Client: The target is a carrier domain-containing protein from Weeksellaceae.

Target sequence: MSVNEFIKNFQSQLENTDTAIEPETAYSKESYWDSLTAMVIKVMIEDEYGVDIEPEQITAFKDINELYSFIVEKKQ

Starting antibody Fv: VH: QVQLVQSGAEVKKPGSSVKVSCKASGYTFTDYAISWVRQAPGQGLEWIGGIKIYSDRINYNAKFQGRVTITVDKSTTTAYMELSSLRSEDTAVYFCARLIHYRYRRGMDVWGQGTTVTVSS VL: DIQMTQSPSSLSASVGDRVTITCKASQSTVLGTAWYQQKPGKAPKFLIYAASNLESGVPDRFSGSGSGTDFTLTISSLQPEDFATYFCQQYRYRKFTFGQGTKLEIK

Predicted complex (target, then binder):
């Protein structure tokens, strides 16, 4: 389980799947971030990682690193 | 052209095993999952299990847990489903299908032609 | 596991009829259901995703609706090629569940 694999999963859920995503990407401040995107990321996280997380929590994280660290911690 | 091509029909005796192949072409194999679904004569669709190719994550329907093994060969872009300890009620057409998981568009968008497995004494 | 219950199991209808098929999930769905059409001897065909969105190439006489646990597939004016078996399907928690199917026959 790696942050690079998570980034690939995350990118696959954006309208433009070629969108540059890095561990430091503040995704919730980008033009593609909206309520639908937060919902599909929630569903991706449930599907891939088995972690239940609210779209509001996902939106509140600073960047990919912070979101991924939360997911890893919840998986134990 | 996206295509899934399955191995041919099988006639098997109870207690034996069957391994069905599913060759994928026309897309990047590791970007999608492959699911296996069966349909007994005159019956509905029953999900057997699936594999997410790039992560090797496998999920089985609990009904088949312990009797089914799903594998892939990434170099030949081929998925396999092996069902053991066959019974007459395992007589069915077995399908592989590509799972699309793009945003809210989710489903089995491309299906193989089906493989008929007949289990009889 | 989530169970999907379709109604009716079969129905007979005539060309031109409006037909409604229902699907009930045992648990609420986040993104809705998918629907498939299957003709005898053929693999299923993907029709609708996320309850109401038509797959490319699906005629607009097909529509889907619903949310939560209750979903419907409607064919507004049946054509001869629409006589088939229809399945709803849900994906959640890495597992798929199909409804038992609804066989639509010519009257």
């Amino acid at each position: 389980m790696s942050v690079n694999e998570f980034i690939k999963n995350f990118q696959s859920q954006l309208e433009n799947t070629d969108t540059a995503i890095e561990p430091e990407t503040a995704y919730s401040k980008e033009s593609y971030w909206d309520s639908l995107t937060a919902m599909v990321i929630k569903v991706m996280i449930e599907d891939e990682y088995g972690v239940d997380i609210e779209p509001e929590q996902i939106t509140a994280f600073k960047d990919i690193n912070e979101l991924y660290s939360f997911i890893v911690e919840k998986k134990q | 052209q996206v295509q899934l091509v399955q191995s041919g029909a099988e006639v098997k005796k109870p207690g034996s095993s069957v391994k069905v192949s599913c060759k994928a072409s026309g897309y990047t194999f590791t970007d999608y999952a492959i699911s296996w679904v069966r349909q007994a004569p005159g019956q509905g669709l029953e999900w057997i299990g699936g594999i997410k190719i790039y992560s090797d994550r496998i999920n089985y329907n609990a009904k088949f847990q312990g009797r089914v093994t799903i594998t892939v060969d990434k170099s030949t872009t081929t998925a396999y489903m092996e069902l053991s300890s066959l019974r007459s009620e395992d007589t069915a057409v077995y399908f592989c299908a590509r799972l699309i998981h793009y945003r809210y568009r989710r489903g089995m968008d491309v299906w193989g032609q089906g493989t008929t497995v007949t289990v009889s004494s | 596991d989530i169970q999907m219950t379709q109604s009716p199991s079969s129905l007979s209808a005539s060309v031109g009829d409006r037909v409604t098929i229902t699907c009930k999930a045992s648990q609420s769905t986040v993104l809705g259901t998918a629907w498939y059409q299957q003709k005898p001897g053929k693999a299923p065909k993907f029709l609708i995703y996320a309850a109401s969105n038509l797959e490319s190439g699906v005629p607009d006489r097909f529509s889907g609706s619903g949310s939560g646990t209750d979903f419907t597939l409607t064919i507004s004016s049946l054509q001869p090629e629409d006589f088939a078996t229809y399945f709803c399907q849900q994906y959640r928690y890495r597992k798929f569940t199909f409804g038992q199917g609804t066989k639509l026959e010519i009257k």

Consultant: None of these binders has been made or assayed, so every structure and binding effect is a prediction.

Client: Numbering sequentially along the heavy (HC) and light (LC) chains, what does LC Y93→F do?

Consultant: It is predicted to strengthen binding. In CDR-L3, tyrosine only grazes target E46 and D47. Phenylalanine, in a shifted pose, lies against target E46, G50, V51 and D52, and its backbone hydrogen-bonds to E46. Dropping the hydroxyl may let the ring settle closer. This mutant becomes the baseline.

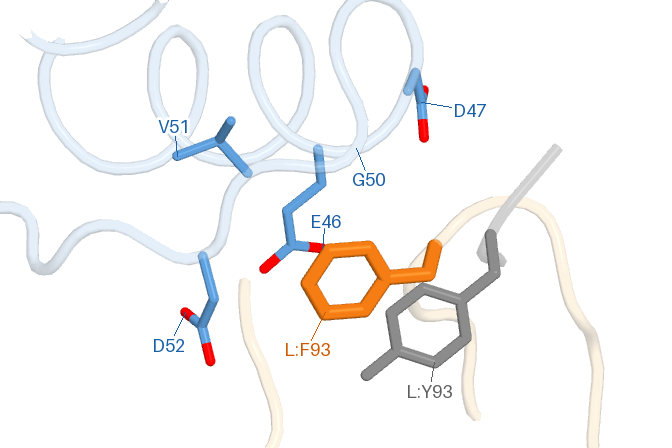
LC Y93→F, old side chain gray and new orange, with target E46, D47, G50, V51 and D52 in blue. Throughout, dashed lines are the polar contacts of just the one model drawn; the discussion ignores those that don't recur across predictions.

Client: What about HC R103→H with LC R92→N?

Consultant: The pair is predicted to bind far worse, with no reliable pose. HC R103 hydrogen-bonds to the backbone of target Q13, while LC R92 forms salt bridges with target E46 and D52. Shorter, largely uncharged replacements probably lose those links, but neither swap can be singled out.

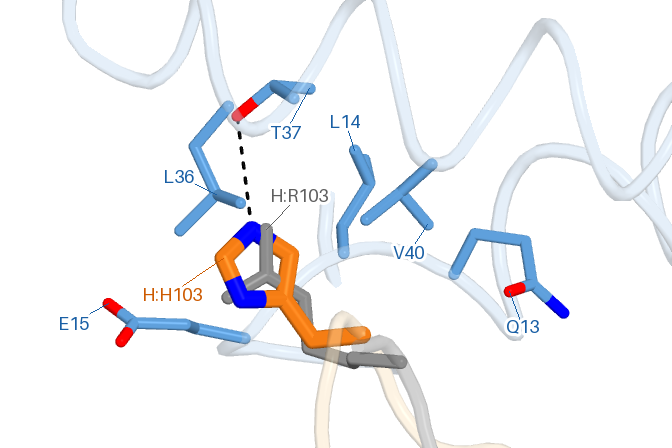
HC R103→H, with target Q13, E15 and V40.

Client: And LC R94→G?

Consultant: Predicted binding is about the same. Arginine rests on target D47 and hydrogen-bonds to its backbone; glycine bonds to D47 through its own backbone. HC K52 gains a salt bridge to D47 and HC Y54 reaches target K8, which may compensate. The baseline stays.

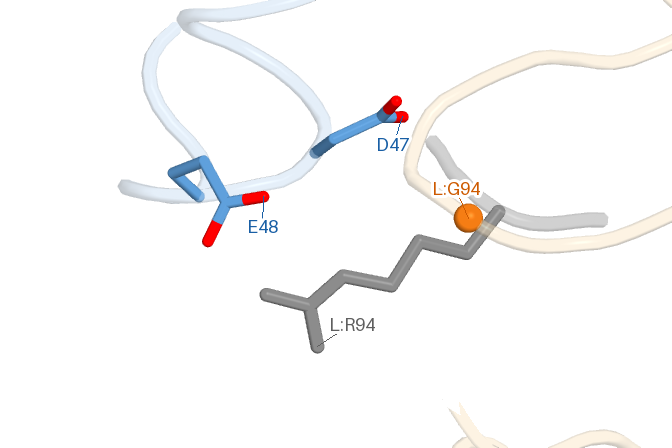
LC R94→G beside target D47 and E48.

Client: How does HC R57→K fare?

Consultant: The modelled interaction hardly changes, and the swap is not kept. Lysine loses arginine's hydrogen bond to the target D47 backbone but retains the salt bridge with target E48. Positive charge may be enough at this CDR-H2 position.

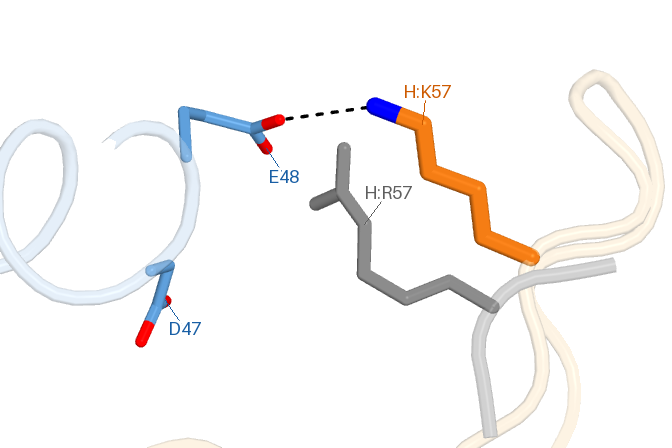
HC R57→K beside target D47 and E48.

Client: What happens with LC L31→Q?

Consultant: This mutant is predicted to bind worse. In CDR-L1, leucine covers M39 and V43 on a target helix. Glutamine keeps V43 and hydrogen-bonds to target D47, but leaves M39 as the pose moves. The polar bond apparently does not repay the lost hydrophobic contact.

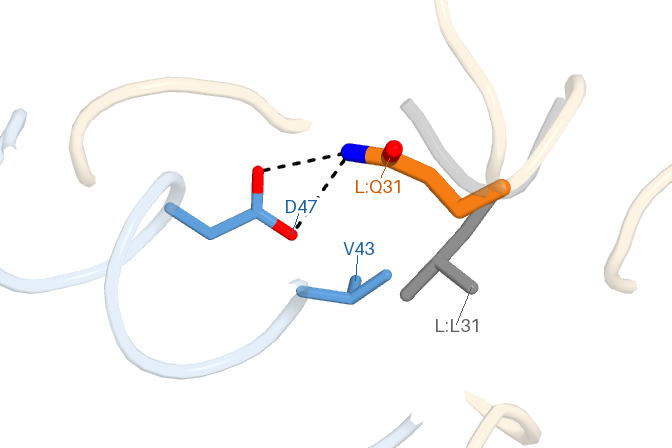
LC L31→Q near target V43 and D47, with the old binder overlaid on the new pose.

Client: And LC R94→N?

Consultant: The modelled interaction gets weaker. Asparagine still touches target D47 and hydrogen-bonds to its backbone, and even adds a bond from its own backbone. The contacts do not explain the decline.

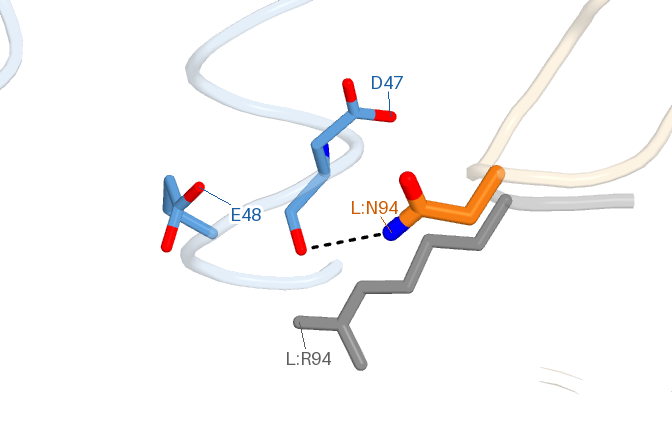
LC R94→N beside target D47 and E48.

Client: What does HC R103→L do?

Consultant: It is predicted to weaken binding. The CDR-H3 arginine lies along target Q13 and E15 and donates a hydrogen bond to the Q13 backbone. Leucine meets target L14 and E15, but its side chain has no donor, which probably accounts for the loss.

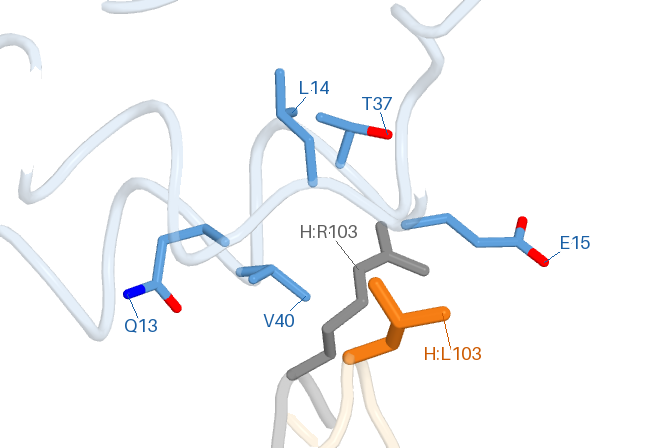
HC R103→L, with target Q13, L14 and E15.

Client: How about LC V30→L?

Consultant: Predicted binding gets weaker. Valine fits against target M39, K42 and V43, whereas leucine misses M39. LC R92 also loses its salt bridge to target D52, and LC F93 leaves target G50 and V51. The longer side chain may disturb the neighboring loop's fit.

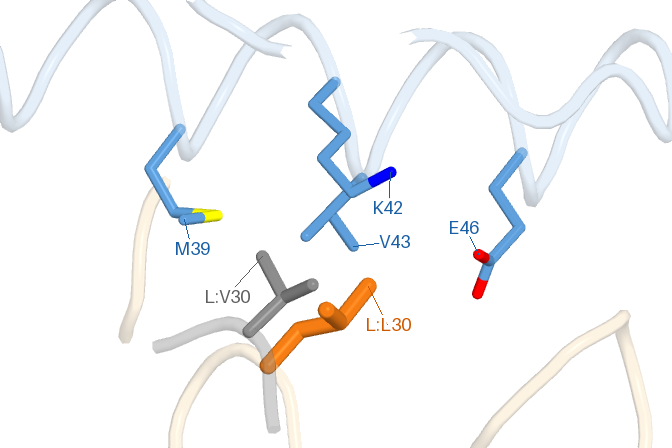
LC V30→L, with target M39, K42 and V43.

Client: What about HC K52→H with LC F93→V?

Consultant: The modelled interaction gets much weaker, and no dependable pose emerges. In the baseline, HC K52 pairs with target E48, and LC F93 spans target E46 and the G50 to D52 loop. Losing the charge, the ring or both could be responsible.

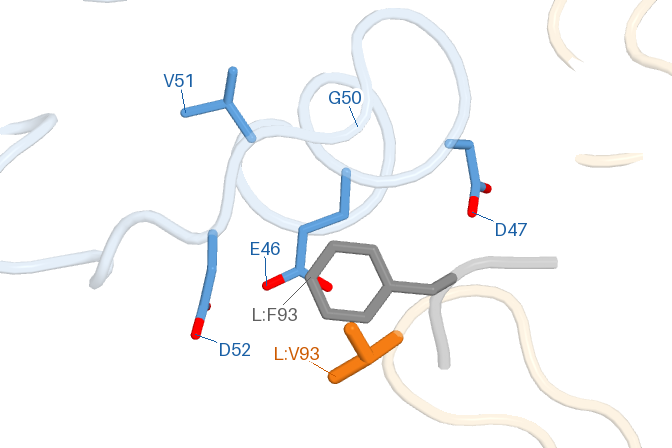
LC F93→V, with target E46, G50, V51 and D52.

Client: And HC R103→N with LC R92→K?

Consultant: This mutant is predicted to bind far worse, with too uncertain a pose to read new contacts. Lysine preserves the charge that faces target E46 and D52, yet that is not enough here. Asparagine may fall short of the target Q13 backbone, or lysine may not reproduce arginine's geometry; the effects cannot be separated.

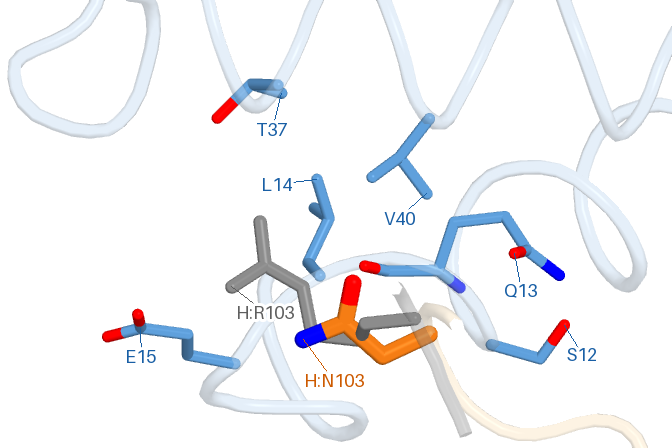
HC R103→N, with target S12, Q13, L14 and E15.

Client: What comes of LC L31→I with LC Y91→T?

Consultant: Together they are predicted to weaken binding. Isoleucine only brushes target V43, where leucine covers both M39 and V43. Threonine has no lasting contact, giving up tyrosine's packing and hydrogen bond with target D47. The pose shifts, and either swap could contribute.

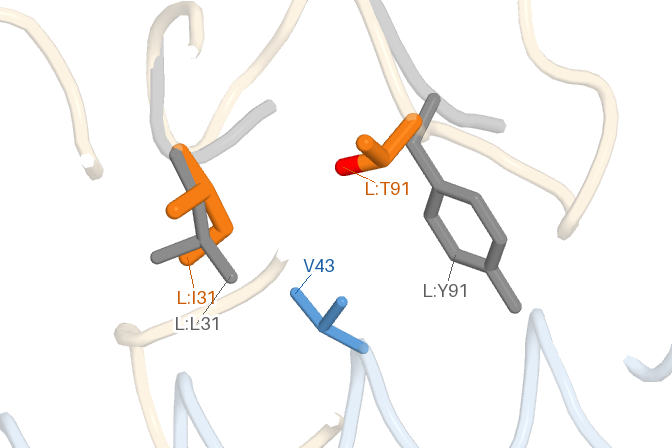
LC L31→I and LC Y91→T near target V43, with the old binder overlaid on the new pose.

Client: How does LC F93→H compare?

Consultant: It is predicted to bind worse. Histidine hydrogen-bonds to target D52 but loses phenylalanine's broad packing and backbone bond to target E46. Taken with tyrosine, this suggests that the site prefers a nonpolar ring despite the nearby acids.

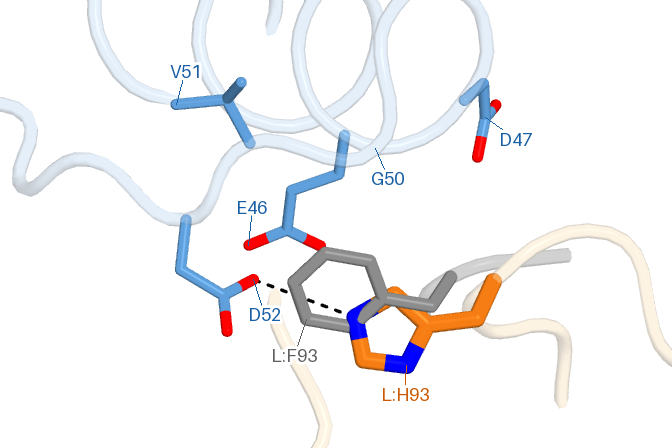
LC F93→H, with target E46, G50, V51 and D52.

Client: And LC V30→E?

Consultant: The modelled interaction weakens. Glutamate keeps valine's contacts with target M39, K42 and V43 and adds a salt bridge to K42, but sits near target E46, where repulsion may offset the gain. As with leucine, LC R92 and LC F93 lose contacts, so length may be the shared problem.

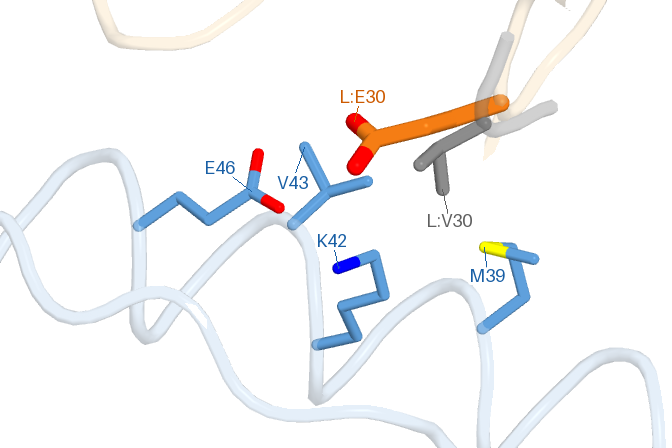
LC V30→E, with target M39, K42, V43 and E46.

Client: What does HC Y104→I do?

Consultant: This mutant is predicted to bind better and becomes the baseline. Both residues touch target L36, so that contact alone does not explain it. Nearby, the HC H101 backbone gains a hydrogen bond to target Q13, and HC Y102 gains one to the target L14 backbone. The smaller side chain may help CDR-H3 settle, although LC F93 loses some packing.

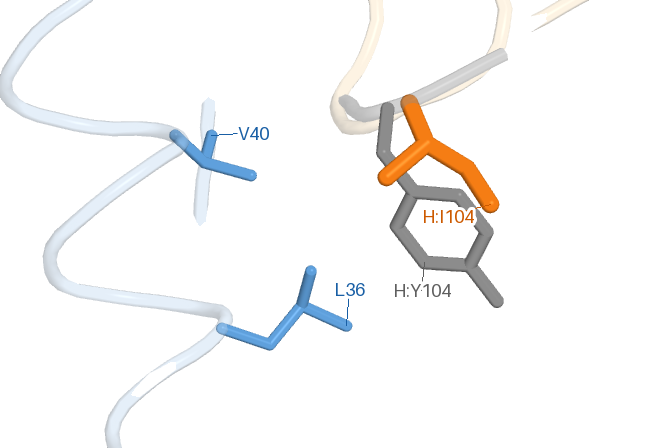
HC Y104→I beside target L36 and V40.

Client: How about HC K52→R?

Consultant: Predicted binding is essentially unchanged, so the baseline stays. Arginine retains lysine's salt bridge with target E48 but not its packing there. The shared charge probably makes them equivalent in this setting.

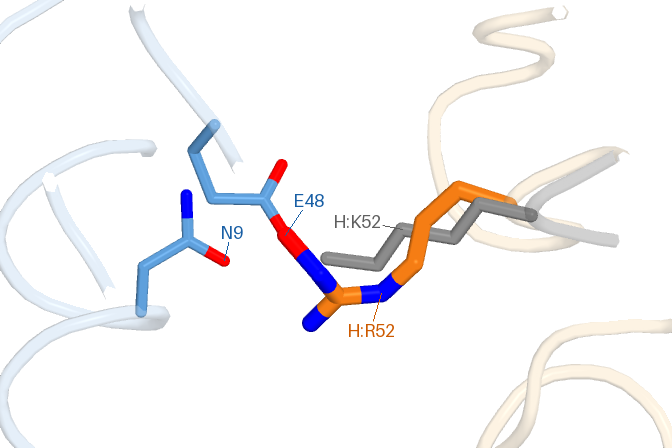
HC K52→R beside target N9 and E48.

Client: And HC K52→R together with LC R94→G?

Consultant: The modelled interaction gets stronger, and both swaps join the baseline. HC R52 packs and forms salt bridges with target D47 and E48, where lysine reaches only E48. LC G94 gives up arginine's hydrogen bonds to their backbones but bonds to D47 through its own. Each swap alone makes little difference, glycine on the earlier baseline. Removing the LC arginine plausibly opens D47 to the HC one.

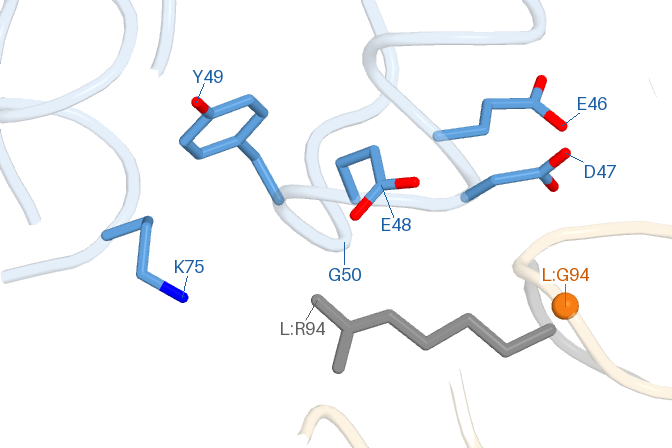
LC R94→G, with target E46, D47, E48 and Y49.

Client: What happens with HC R106→Y?

Consultant: It is predicted to bind about as well, and is not carried forward. Tyrosine keeps arginine's contact with target V43, loses the hydrogen bond to target Q13, and trades the salt bridge with target D47 for packing and a hydrogen bond. The exchange appears roughly even.

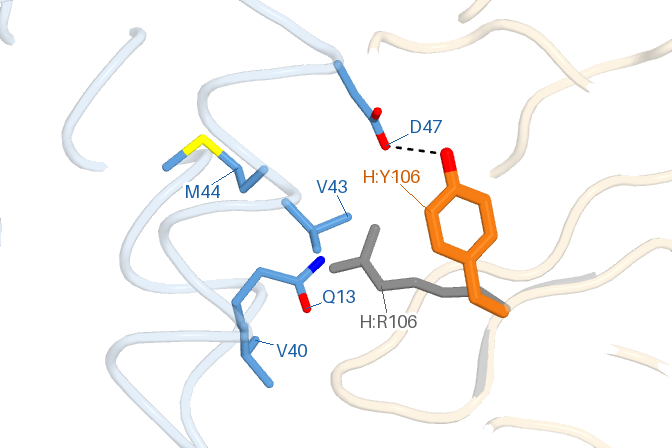
HC R106→Y, with target Q13, V43 and D47.

Client: And HC R103→F?

Consultant: The swap is predicted to weaken binding. Phenylalanine keeps target E15 and V40 and adds L14 and T37, but arginine's side-chain and backbone hydrogen bonds with target Q13 disappear. As with leucine, hydrophobic contact seems a poor substitute.

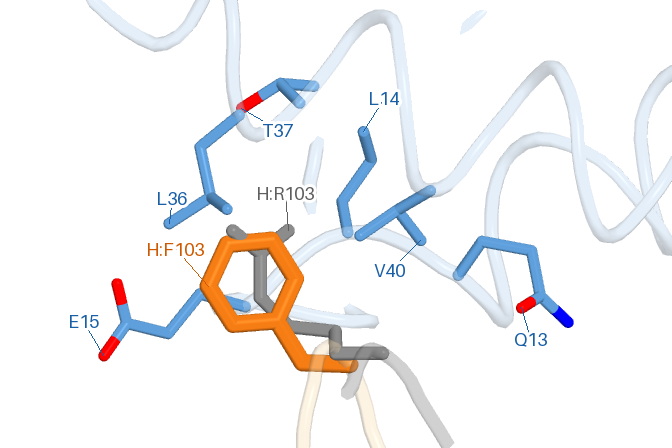
HC R103→F, with target Q13, L14, E15, T37 and V40.

Client: Which design comes out best overall?

Consultant: The one carrying HC K52→R, HC Y104→I, LC Y93→F and LC R94→G, which is predicted to bind far better than the start.

Its sequence: VH: QVQLVQSGAEVKKPGSSVKVSCKASGYTFTDYAISWVRQAPGQGLEWIGGIRIYSDRINYNAKFQGRVTITVDKSTTTAYMELSSLRSEDTAVYFCARLIHYRIRRGMDVWGQGTTVTVSS VL: DIQMTQSPSSLSASVGDRVTITCKASQSTVLGTAWYQQKPGKAPKFLIYAASNLESGVPDRFSGSGSGTDFTLTISSLQPEDFATYFCQQYRFGKFTFGQGTKLEIK

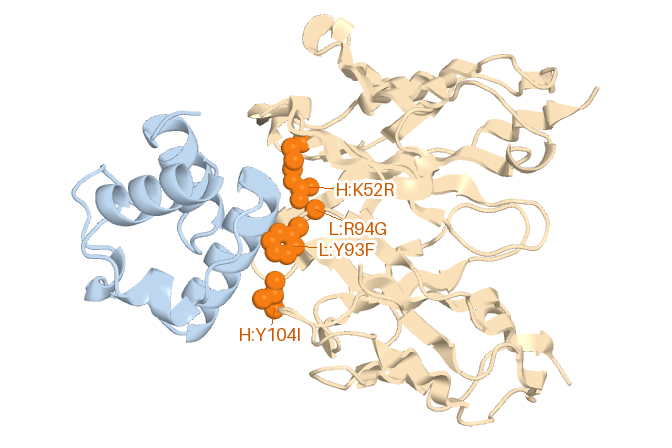
The whole final complex, target pale blue and binder pale orange, with side chains that differ from the start as orange spheres.

Client: So what does this target want from a binder?

Consultant: The predictions favor positive charge facing its acidic patch: HC R52 at target D47 and E48, paired with glycine at LC 94, and LC R92 at target E46 and D52, though no mutant isolates that arginine. They favor a nonpolar ring at LC 93, compact valine at LC 30 and leucine at LC 31 near target V43. In CDR-H3, they prefer arginine at HC 103, hydrogen-bonded to the target Q13 backbone, and isoleucine over tyrosine at HC 104. HC 57 tolerates lysine, and HC 106 tyrosine.

They disfavor hydrophobic replacements at HC 103, longer side chains at LC 30, glutamine at LC 31, polar rings at LC 93 and asparagine at LC 94. An added hydrogen bond or salt bridge has to be weighed against the packing it costs, and swaps that look neutral alone can be favored together when they face the same target residue.